Q: Which residue stands out at this site?

A: An isoleucine on a target helix, touched by three side chains from the binder's CDR3 loop. The target is an AsnC family protein from Saccharopolyspora, and the binder is a nanobody. All structures and outcomes here come from computation, not experiment.

Q: Here are the sequences, numbered sequentially rather than by an antibody scheme.

Target: MGLQALIGVFAAAGTTREALTALLTEQEEIARAWTTAGSADALALIHARDSDHLEQIILRLQRTKAVVHTRTQILLTELVSRG

Starting nanobody: QVQLVESGGGLVQAGGSLRLSCAASGNISRIKAAGWYRQTPGSQRELVATIRIRSGGRAGNTNYVDSVKGRFTISGDNAKNTVYLQMSSLKPEDTAVYYCNLLMFDKSEGEFLFYWGQGTQVTVSS

In silico complex, binder last:
Amino acid sequence: MGLQALIGVFAAAGTTREALTALLTEQEEIARAWTTAGSADALALIHARDSDHLEQIILRLQRTKAVVHTRTQILLTELVSRG
Amino acid sequence: QVQLVESGGGLVQAGGSLRLSCAASGNISRIKAAGWYRQTPGSQRELVATIRIRSGGRAGNTNYVDSVKGRFTISGDNAKNTVYLQMSSLKPEDTAVYYCNLLMFDKSEGEFLFYWGQGTQVTVSS
Repeated sequence: MGLQALIGVFAAAGTTREALTALLTEQEEIARAWTTAGSADALALIHARDSDHLEQIILRLQRTKAVVHTRTQILLTELVSRG
Repeated sequence: QVQLVESGGGLVQAGGSLRLSCAASGNISRIKAAGWYRQTPGSQRELVATIRIRSGGRAGNTNYVDSVKGRFTISGDNAKNTVYLQMSSLKPEDTAVYYCNLLMFDKSEGEFLFYWGQGTQVTVSS
């Protein structure tokens, strides 16, 4: 039961890794998060109860000026799972 | 890439009205939620109004900061990818830069997109 999603976070210029980490750490629904080599400054794996909860998480994350925008994909069927 | 463009700001006398618009450019499917915020120099950005838009495009829950209740109305129009803030009975203390944000769903890419606009100035003279 529930949803998994990947949130790509795009931070404002000058946002430190420490600031981004603190922001992400505050979100209890984030299971894991990474910086990336791609365009997003961070990619976060989250667990939400449903789509309304996912929307609330996204809205809460962008209350700060440090986050310029986000892109979020809902993860559906897990195709591979290895230990 | 999506850009948000606020418009409708400007100079107005106290007691007057303005309608702010926040339009999403680009290829998106629908707006799921939106907010209007305002900021004066030296202060943090303050929430003004939010709206969630239910399946089918009907307006869902709205919230307003107490100082604007009864004077401001937030609404959305998914056909135009636009959210509005109707401001009436304006007071000098409503003077600020107004920013919108939008939570959108792009069905073609299967993703949620959340963006801030760049801001529009509202100045209310006495």

How do they meet?

A: The binder's Leu103, Phe112 and Phe114 surround that isoleucine, Ile58. The backbones of the two phenylalanines also pair with a target strand, at Thr72 and Thr70 respectively.

Q: True or false: Glu109Asp+Phe114Leu weakens the nanobody's predicted binding.

A: True. Binder Glu109 only grazes target Gln73, whereas Phe114 lies against Ile58, Leu59 and Gln62. Losing the ring is the likelier cause, but the mutations come together and the mutant has no reliable pose to inspect.

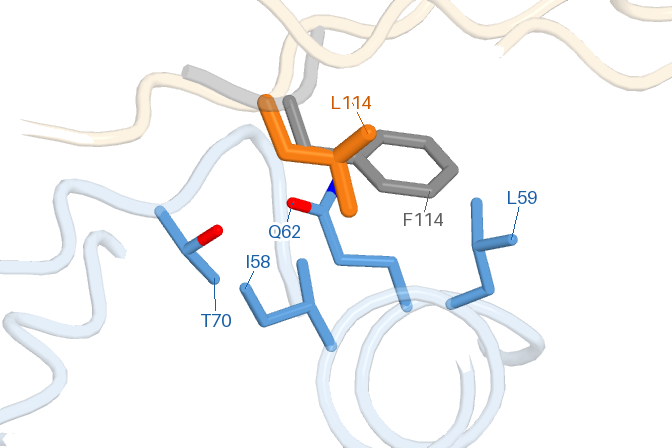
Phe114Leu beside target Ile58, Leu59 and Gln62, with the old side chain gray, the new one orange and target residues blue. The close-ups each come from a single predicted structure, whose polar contacts are dashed; the text counts only contacts that most of the models share.

Q: Relative to the starting design, is Leu103Tyr+Glu111Phe tighter or looser?

A: Far looser, by prediction. Originally, binder Leu103 rests on target Glu55, Ile58 and Leu59, and Glu111 forms a salt bridge with target Arg71. The mutant cannot be placed with confidence. Crowding by tyrosine, the lost charge pair or both could be responsible.

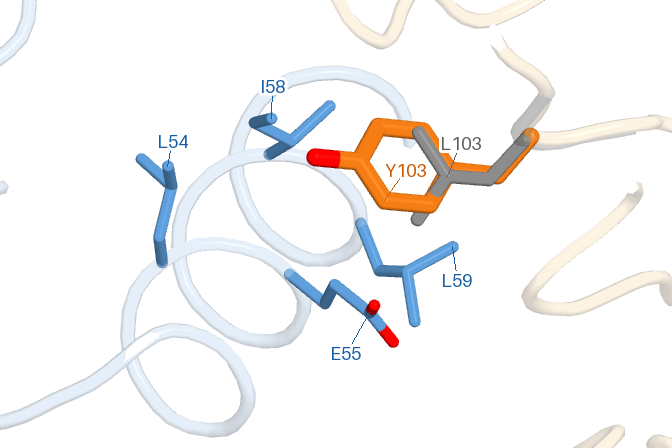
Leu103Tyr, overlaid on the earlier pose, near target Glu55, Ile58 and Leu59.

Q: I only have budget for mutants that improve binding. Does Leu103Val qualify?

A: It doesn't; predicted binding falls sharply, and no convincing pose remains. Valine is still hydrophobic, but it is shorter and probably cannot reach across the target helix as leucine does.

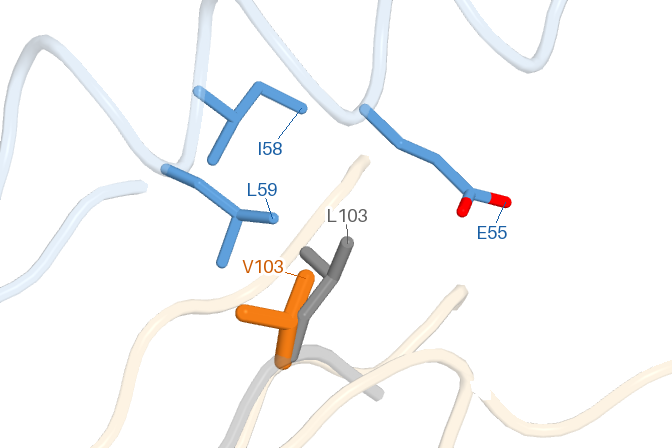
Leu103Val, overlaid on the earlier pose, facing target Glu55, Ile58 and Leu59.

Q: Does Phe114Lys improve binding?

A: No, computed binding is much worse, with no dependable pose. A flexible, charged chain replaces the ring covering target Ile58 and Leu59, which is presumably a poor match for those nonpolar residues.

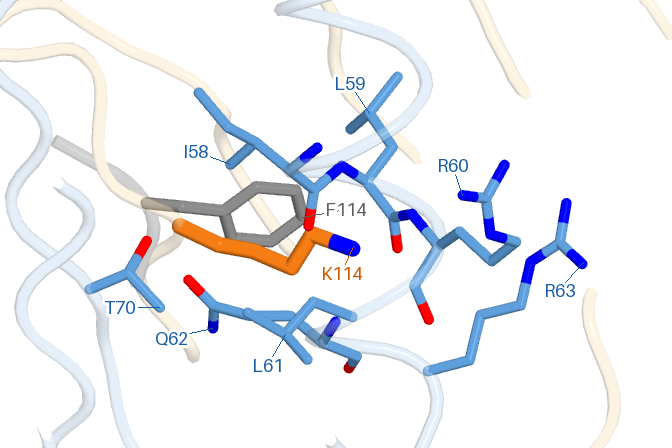
Phe114Lys, overlaid on the earlier pose, near target Ile58, Leu59 and Gln62.

Q: How would you characterise the impact of Leu103Ala on the bound state?

A: The modelled complex is greatly destabilised, and its arrangement becomes uncertain. A methyl group is unlikely to replace leucine's contacts with target Glu55, Ile58 and Leu59. As with valine, reach seems to matter. The starting design remains the best so far.

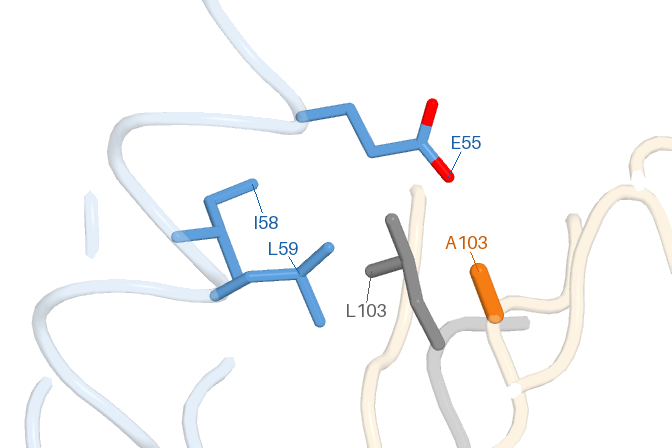
Leu103Ala opposite target Glu55, Ile58 and Leu59.

Q: True or false: Phe112Tyr makes the nanobody a weaker binder.

A: False, it is predicted to bind more strongly, and becomes the best design so far. The ring keeps its contacts with target Leu54, Glu55, Ile58 and Ile74, and the backbone still pairs with Thr72. The added hydroxyl hydrogen-bonds to Glu55, which plausibly explains the gain. Elsewhere, binder Arg45 stops touching target Lys65.

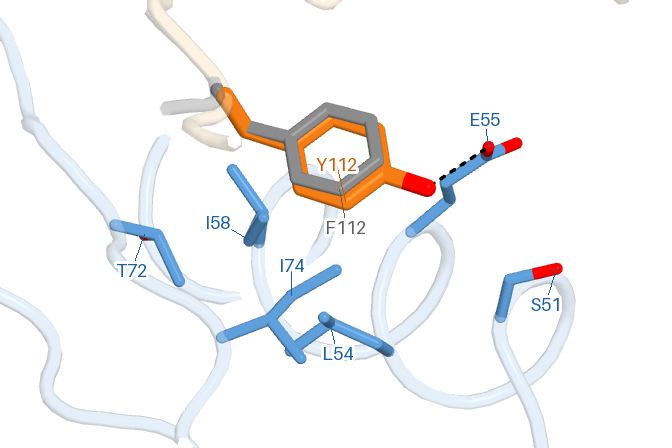
Phe112Tyr among target Leu54, Glu55, Ile58 and Ile74.

Q: Against that Tyr112 design, is Leu113Phe+Phe114Gln tighter or looser?

A: Looser, in the prediction. Binder Phe113 touches target Arg71, as leucine does. Gln114 hydrogen-bonds to target Gln62 and keeps the backbone pairing with Thr70, but leaves Ile58 and Leu59. That lost hydrophobic contact may outweigh the gains, which include a hydrogen bond from binder Arg52 to the backbone of target Asp52.

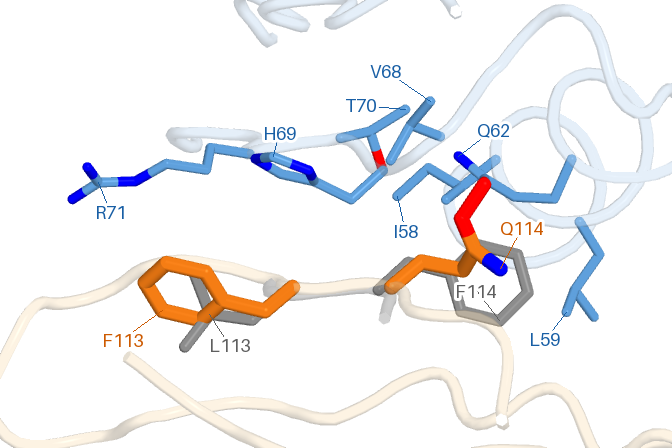
Leu113Phe+Phe114Gln with target Ile58, Leu59, Gln62 and Arg71.

Q: Does Lys32Tyr+Tyr112Ala earn a place in my budget?

A: It doesn't; expected binding drops steeply, leaving no trustworthy pose. Binder Lys32 and Tyr112 both touch target Glu55 beforehand. Alanine removes the ring and its hydroxyl together, a likely cost, though the mutation at 32 may contribute.

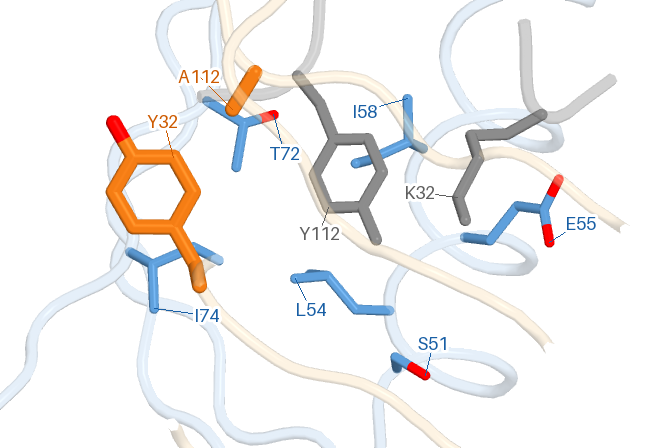
Lys32Tyr+Tyr112Ala with target Leu54, Glu55, Ile58 and Ile74.

Q: Does Lys32Arg+Tyr112Phe improve binding?

A: No, it makes predicted binding worse. Binder Arg32 gains a salt bridge with target Glu55, while Phe112 keeps the ring contacts but loses the hydrogen bond to that same glutamate. The charge pair apparently does not make up for the hydroxyl.

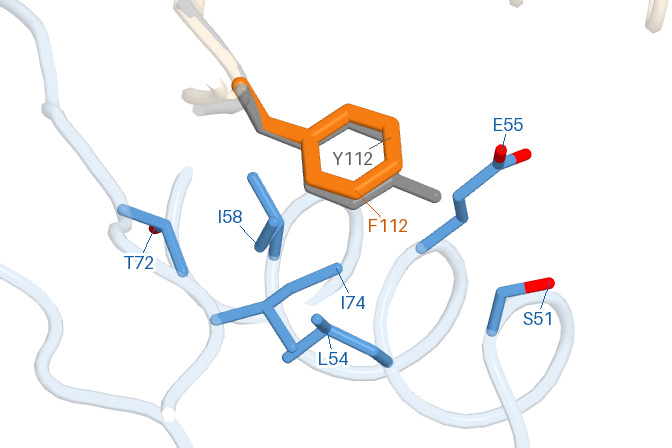
Tyr112Phe among target Leu54, Glu55, Ile58 and Ile74.

Q: What does Phe114Ile do to the bound state?

A: It destabilises the modelled complex. Isoleucine still touches target Gln62 but loses Ile58 and Leu59, and its backbone bonds to His69 instead of Thr70 and Gln62. Binder Ala33 and Leu103 also lose target Leu59. Despite new contacts elsewhere, a branched hydrophobic chain seems unable to seat the loop as the flat ring does.

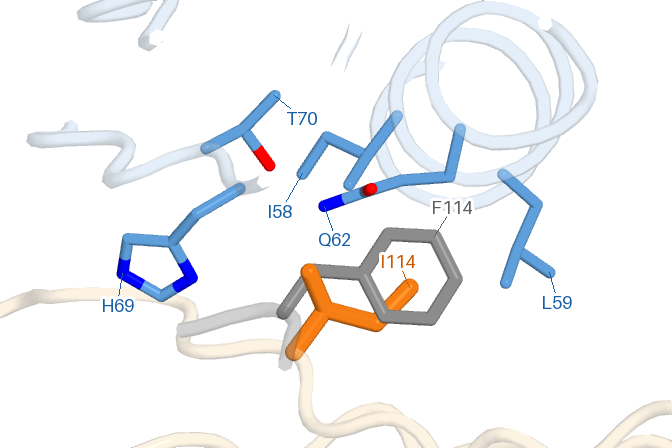
Phe114Ile near target Ile58, Leu59, Gln62 and His69.

Q: True or false: Phe105Val+Tyr115Met weakens binding.

A: True, as computed. Binder Phe105 brushes target Ile74, while valine makes no lasting contact. Tyr115 leans on target His69, while methionine only skims that area. Both rings may help at the edges of the interface, but their shares cannot be separated.

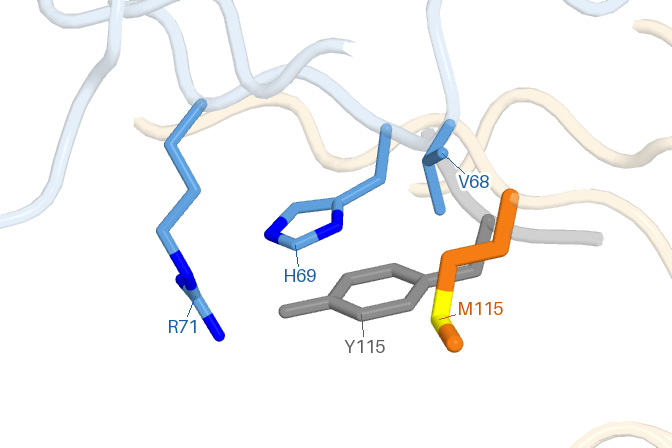
Tyr115Met beside target Val68, His69 and Arg71.

Q: Is Tyr112Phe+Leu113Ala tighter or looser than the best design so far?

A: Much looser, by prediction, with no settled pose. It removes the hydroxyl that bonds to target Glu55 and the leucine lying against Arg71. The starting design docks with Phe112 and differs from this mutant only at 113, so the leucine appears important.

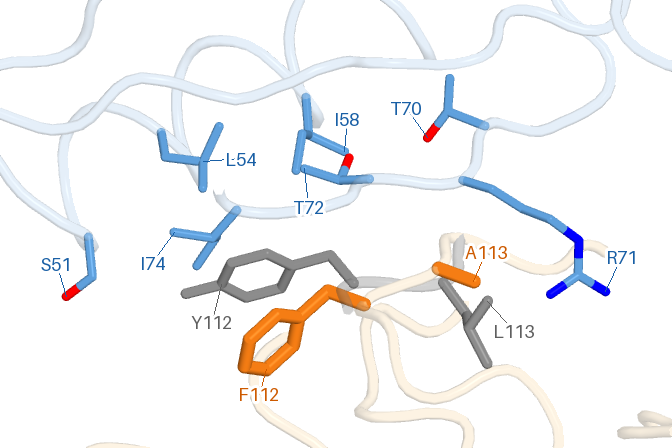
Tyr112Phe+Leu113Ala with target Leu54, Ile58, Arg71 and Ile74.

Q: Does Gly110Met qualify for my budget?

A: It qualifies; predicted binding goes up, and Met110 joins Tyr112 in the best design so far. Glycine hardly meets the target strand, whereas Met110 makes a backbone hydrogen bond to Gln73. Binder Glu111 also settles against target Arg71. One possible reason is that replacing flexible glycine steadies the loop.

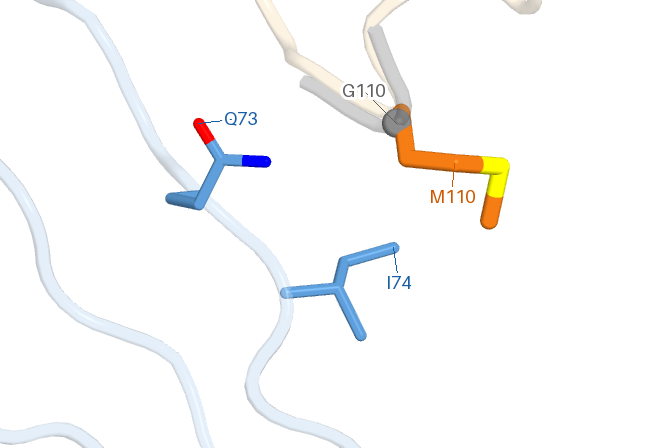
Gly110Met beside target Gln73 and Ile74.

Q: Does Tyr112Glu improve on that?

A: No, binding is predicted to be far worse, and the mutant has no credible placement. Glutamate gives up the ring's contacts with target Leu54, Ile58 and Ile74, and would probably be repelled by Glu55.

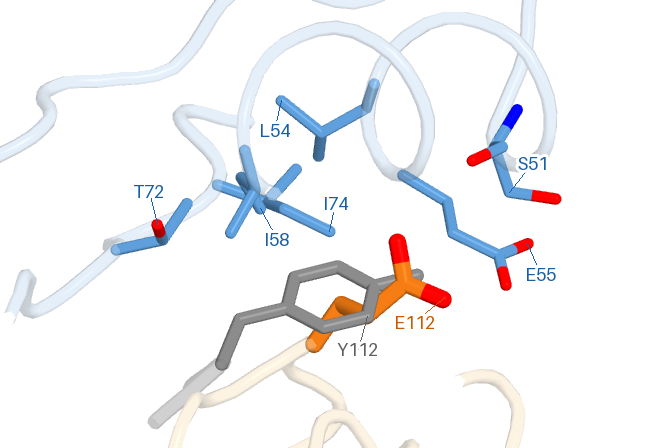
Tyr112Glu among target Leu54, Glu55, Ile58 and Ile74.

Q: How does Leu113Met affect the bound state?

A: It strongly destabilises the computed complex. Methionine loses leucine's contact with target Arg71 and merely grazes Thr70, while binder Met110 loses its bond to target Gln73. Leucine's compact, branched shape may hold this stretch in place better than a flexible chain.

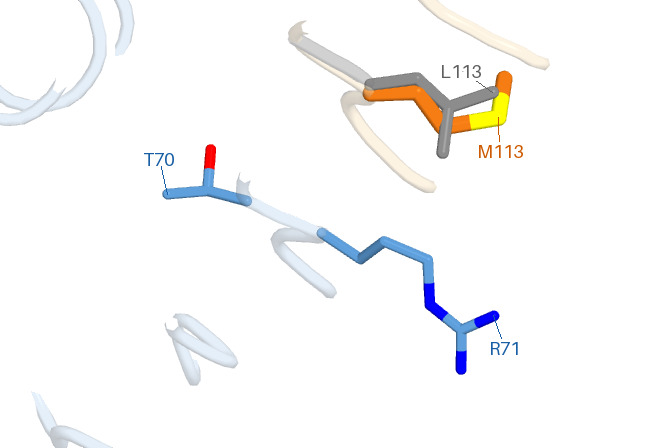
Leu113Met next to target Thr70 and Arg71.

Q: True or false: Arg54Lys+Glu111Leu makes the nanobody a weaker binder.

A: False, predicted binding strengthens, and both mutations are carried forward. Two salt bridges go: binder Arg54 with target Asp52, and binder Glu111 with target Arg71. Lys54 finds no stable contact, but Leu111 lies against target Arg71 and Gln73, and Met110 now reaches Ile74. Better packing along the strand may outweigh the lost charge pairs, although neither mutation is tested alone.

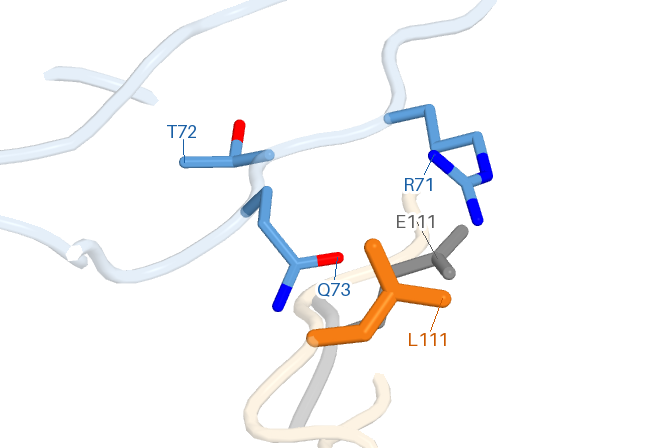
Glu111Leu beside target Arg71, Thr72 and Gln73.

Q: Relative to that design, is Leu111Glu+Phe114Asn tighter or looser?

A: Looser, as modelled. Binder Glu111 regains its salt bridge with target Arg71 but leaves Gln73, and Met110 loses its packing against target Ile74. Asn114 keeps target Ile58, Gln62 and the Thr70 pairing, but loses Leu59. Packing thins on both strand and helix, so either mutation could be responsible.

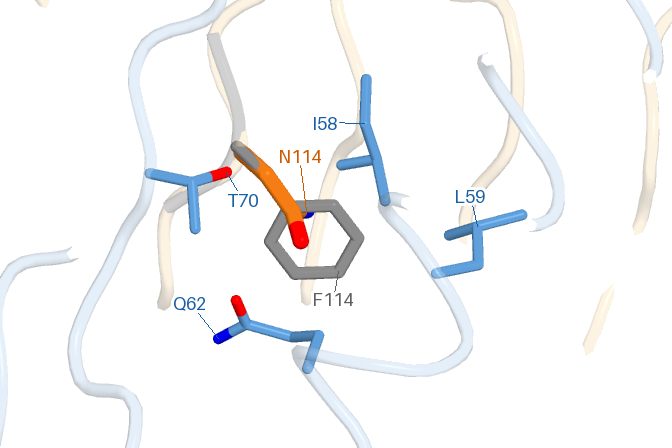
Phe114Asn near target Ile58, Leu59, Gln62 and Thr70.

Q: Is Leu113Tyr worth my budget?

A: It isn't; expected binding goes down. Tyrosine still touches target Arg71, so its own contacts do not explain the decline. Binder Met110 no longer rests against target Ile74, suggesting that the larger ring may disturb the loop.

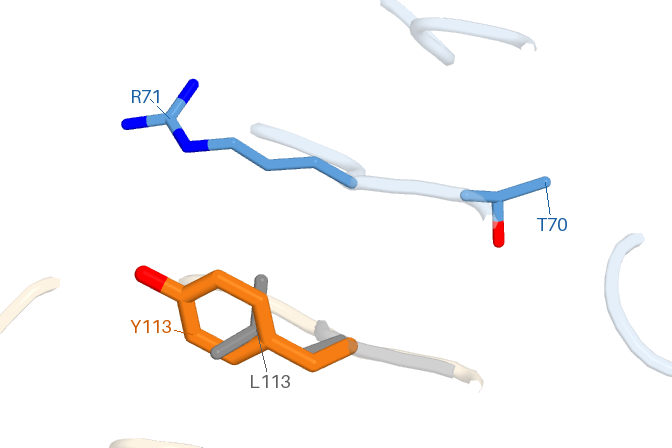
Leu113Tyr next to target Thr70 and Arg71.

Q: Which design is best overall?

A: The one carrying Arg54Lys+Gly110Met+Glu111Leu+Phe112Tyr. It is predicted to bind far better than the start, with moderate confidence in the modelled interface.

Its sequence is: QVQLVESGGGLVQAGGSLRLSCAASGNISRIKAAGWYRQTPGSQRELVATIRIKSGGRAGNTNYVDSVKGRFTISGDNAKNTVYLQMSSLKPEDTAVYYCNLLMFDKSEMLYLFYWGQGTQVTVSS

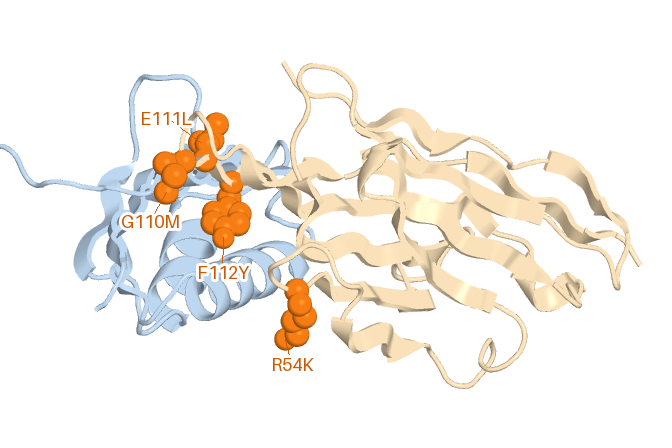
The final complex, with the target pale blue, the binder pale orange and side chains that differ from the start as orange spheres.

Q: So what does this target want from a binder?

A: The predictions favor a CDR3 that pairs its backbone with the target strand at Thr70, Thr72 and Ile74 while covering the helix around Ile58 and Leu59. On the helix side, they favor leucine at binder position 103, phenylalanine at 114 and tyrosine at 112, whose hydroxyl reaches target Glu55. Along the strand, they favor methionine at 110 and leucine at 113. Leucine at 111 also fits, with the caveat that it arrives alongside Lys54.

They argue against shortening binder Leu103, putting charge at 112 or 114, or giving up either ring. Even mild-looking swaps, such as methionine at 113 or isoleucine at 114, lower predicted binding. This surface appears to need side chains of a particular length and shape as well as hydrophobic character.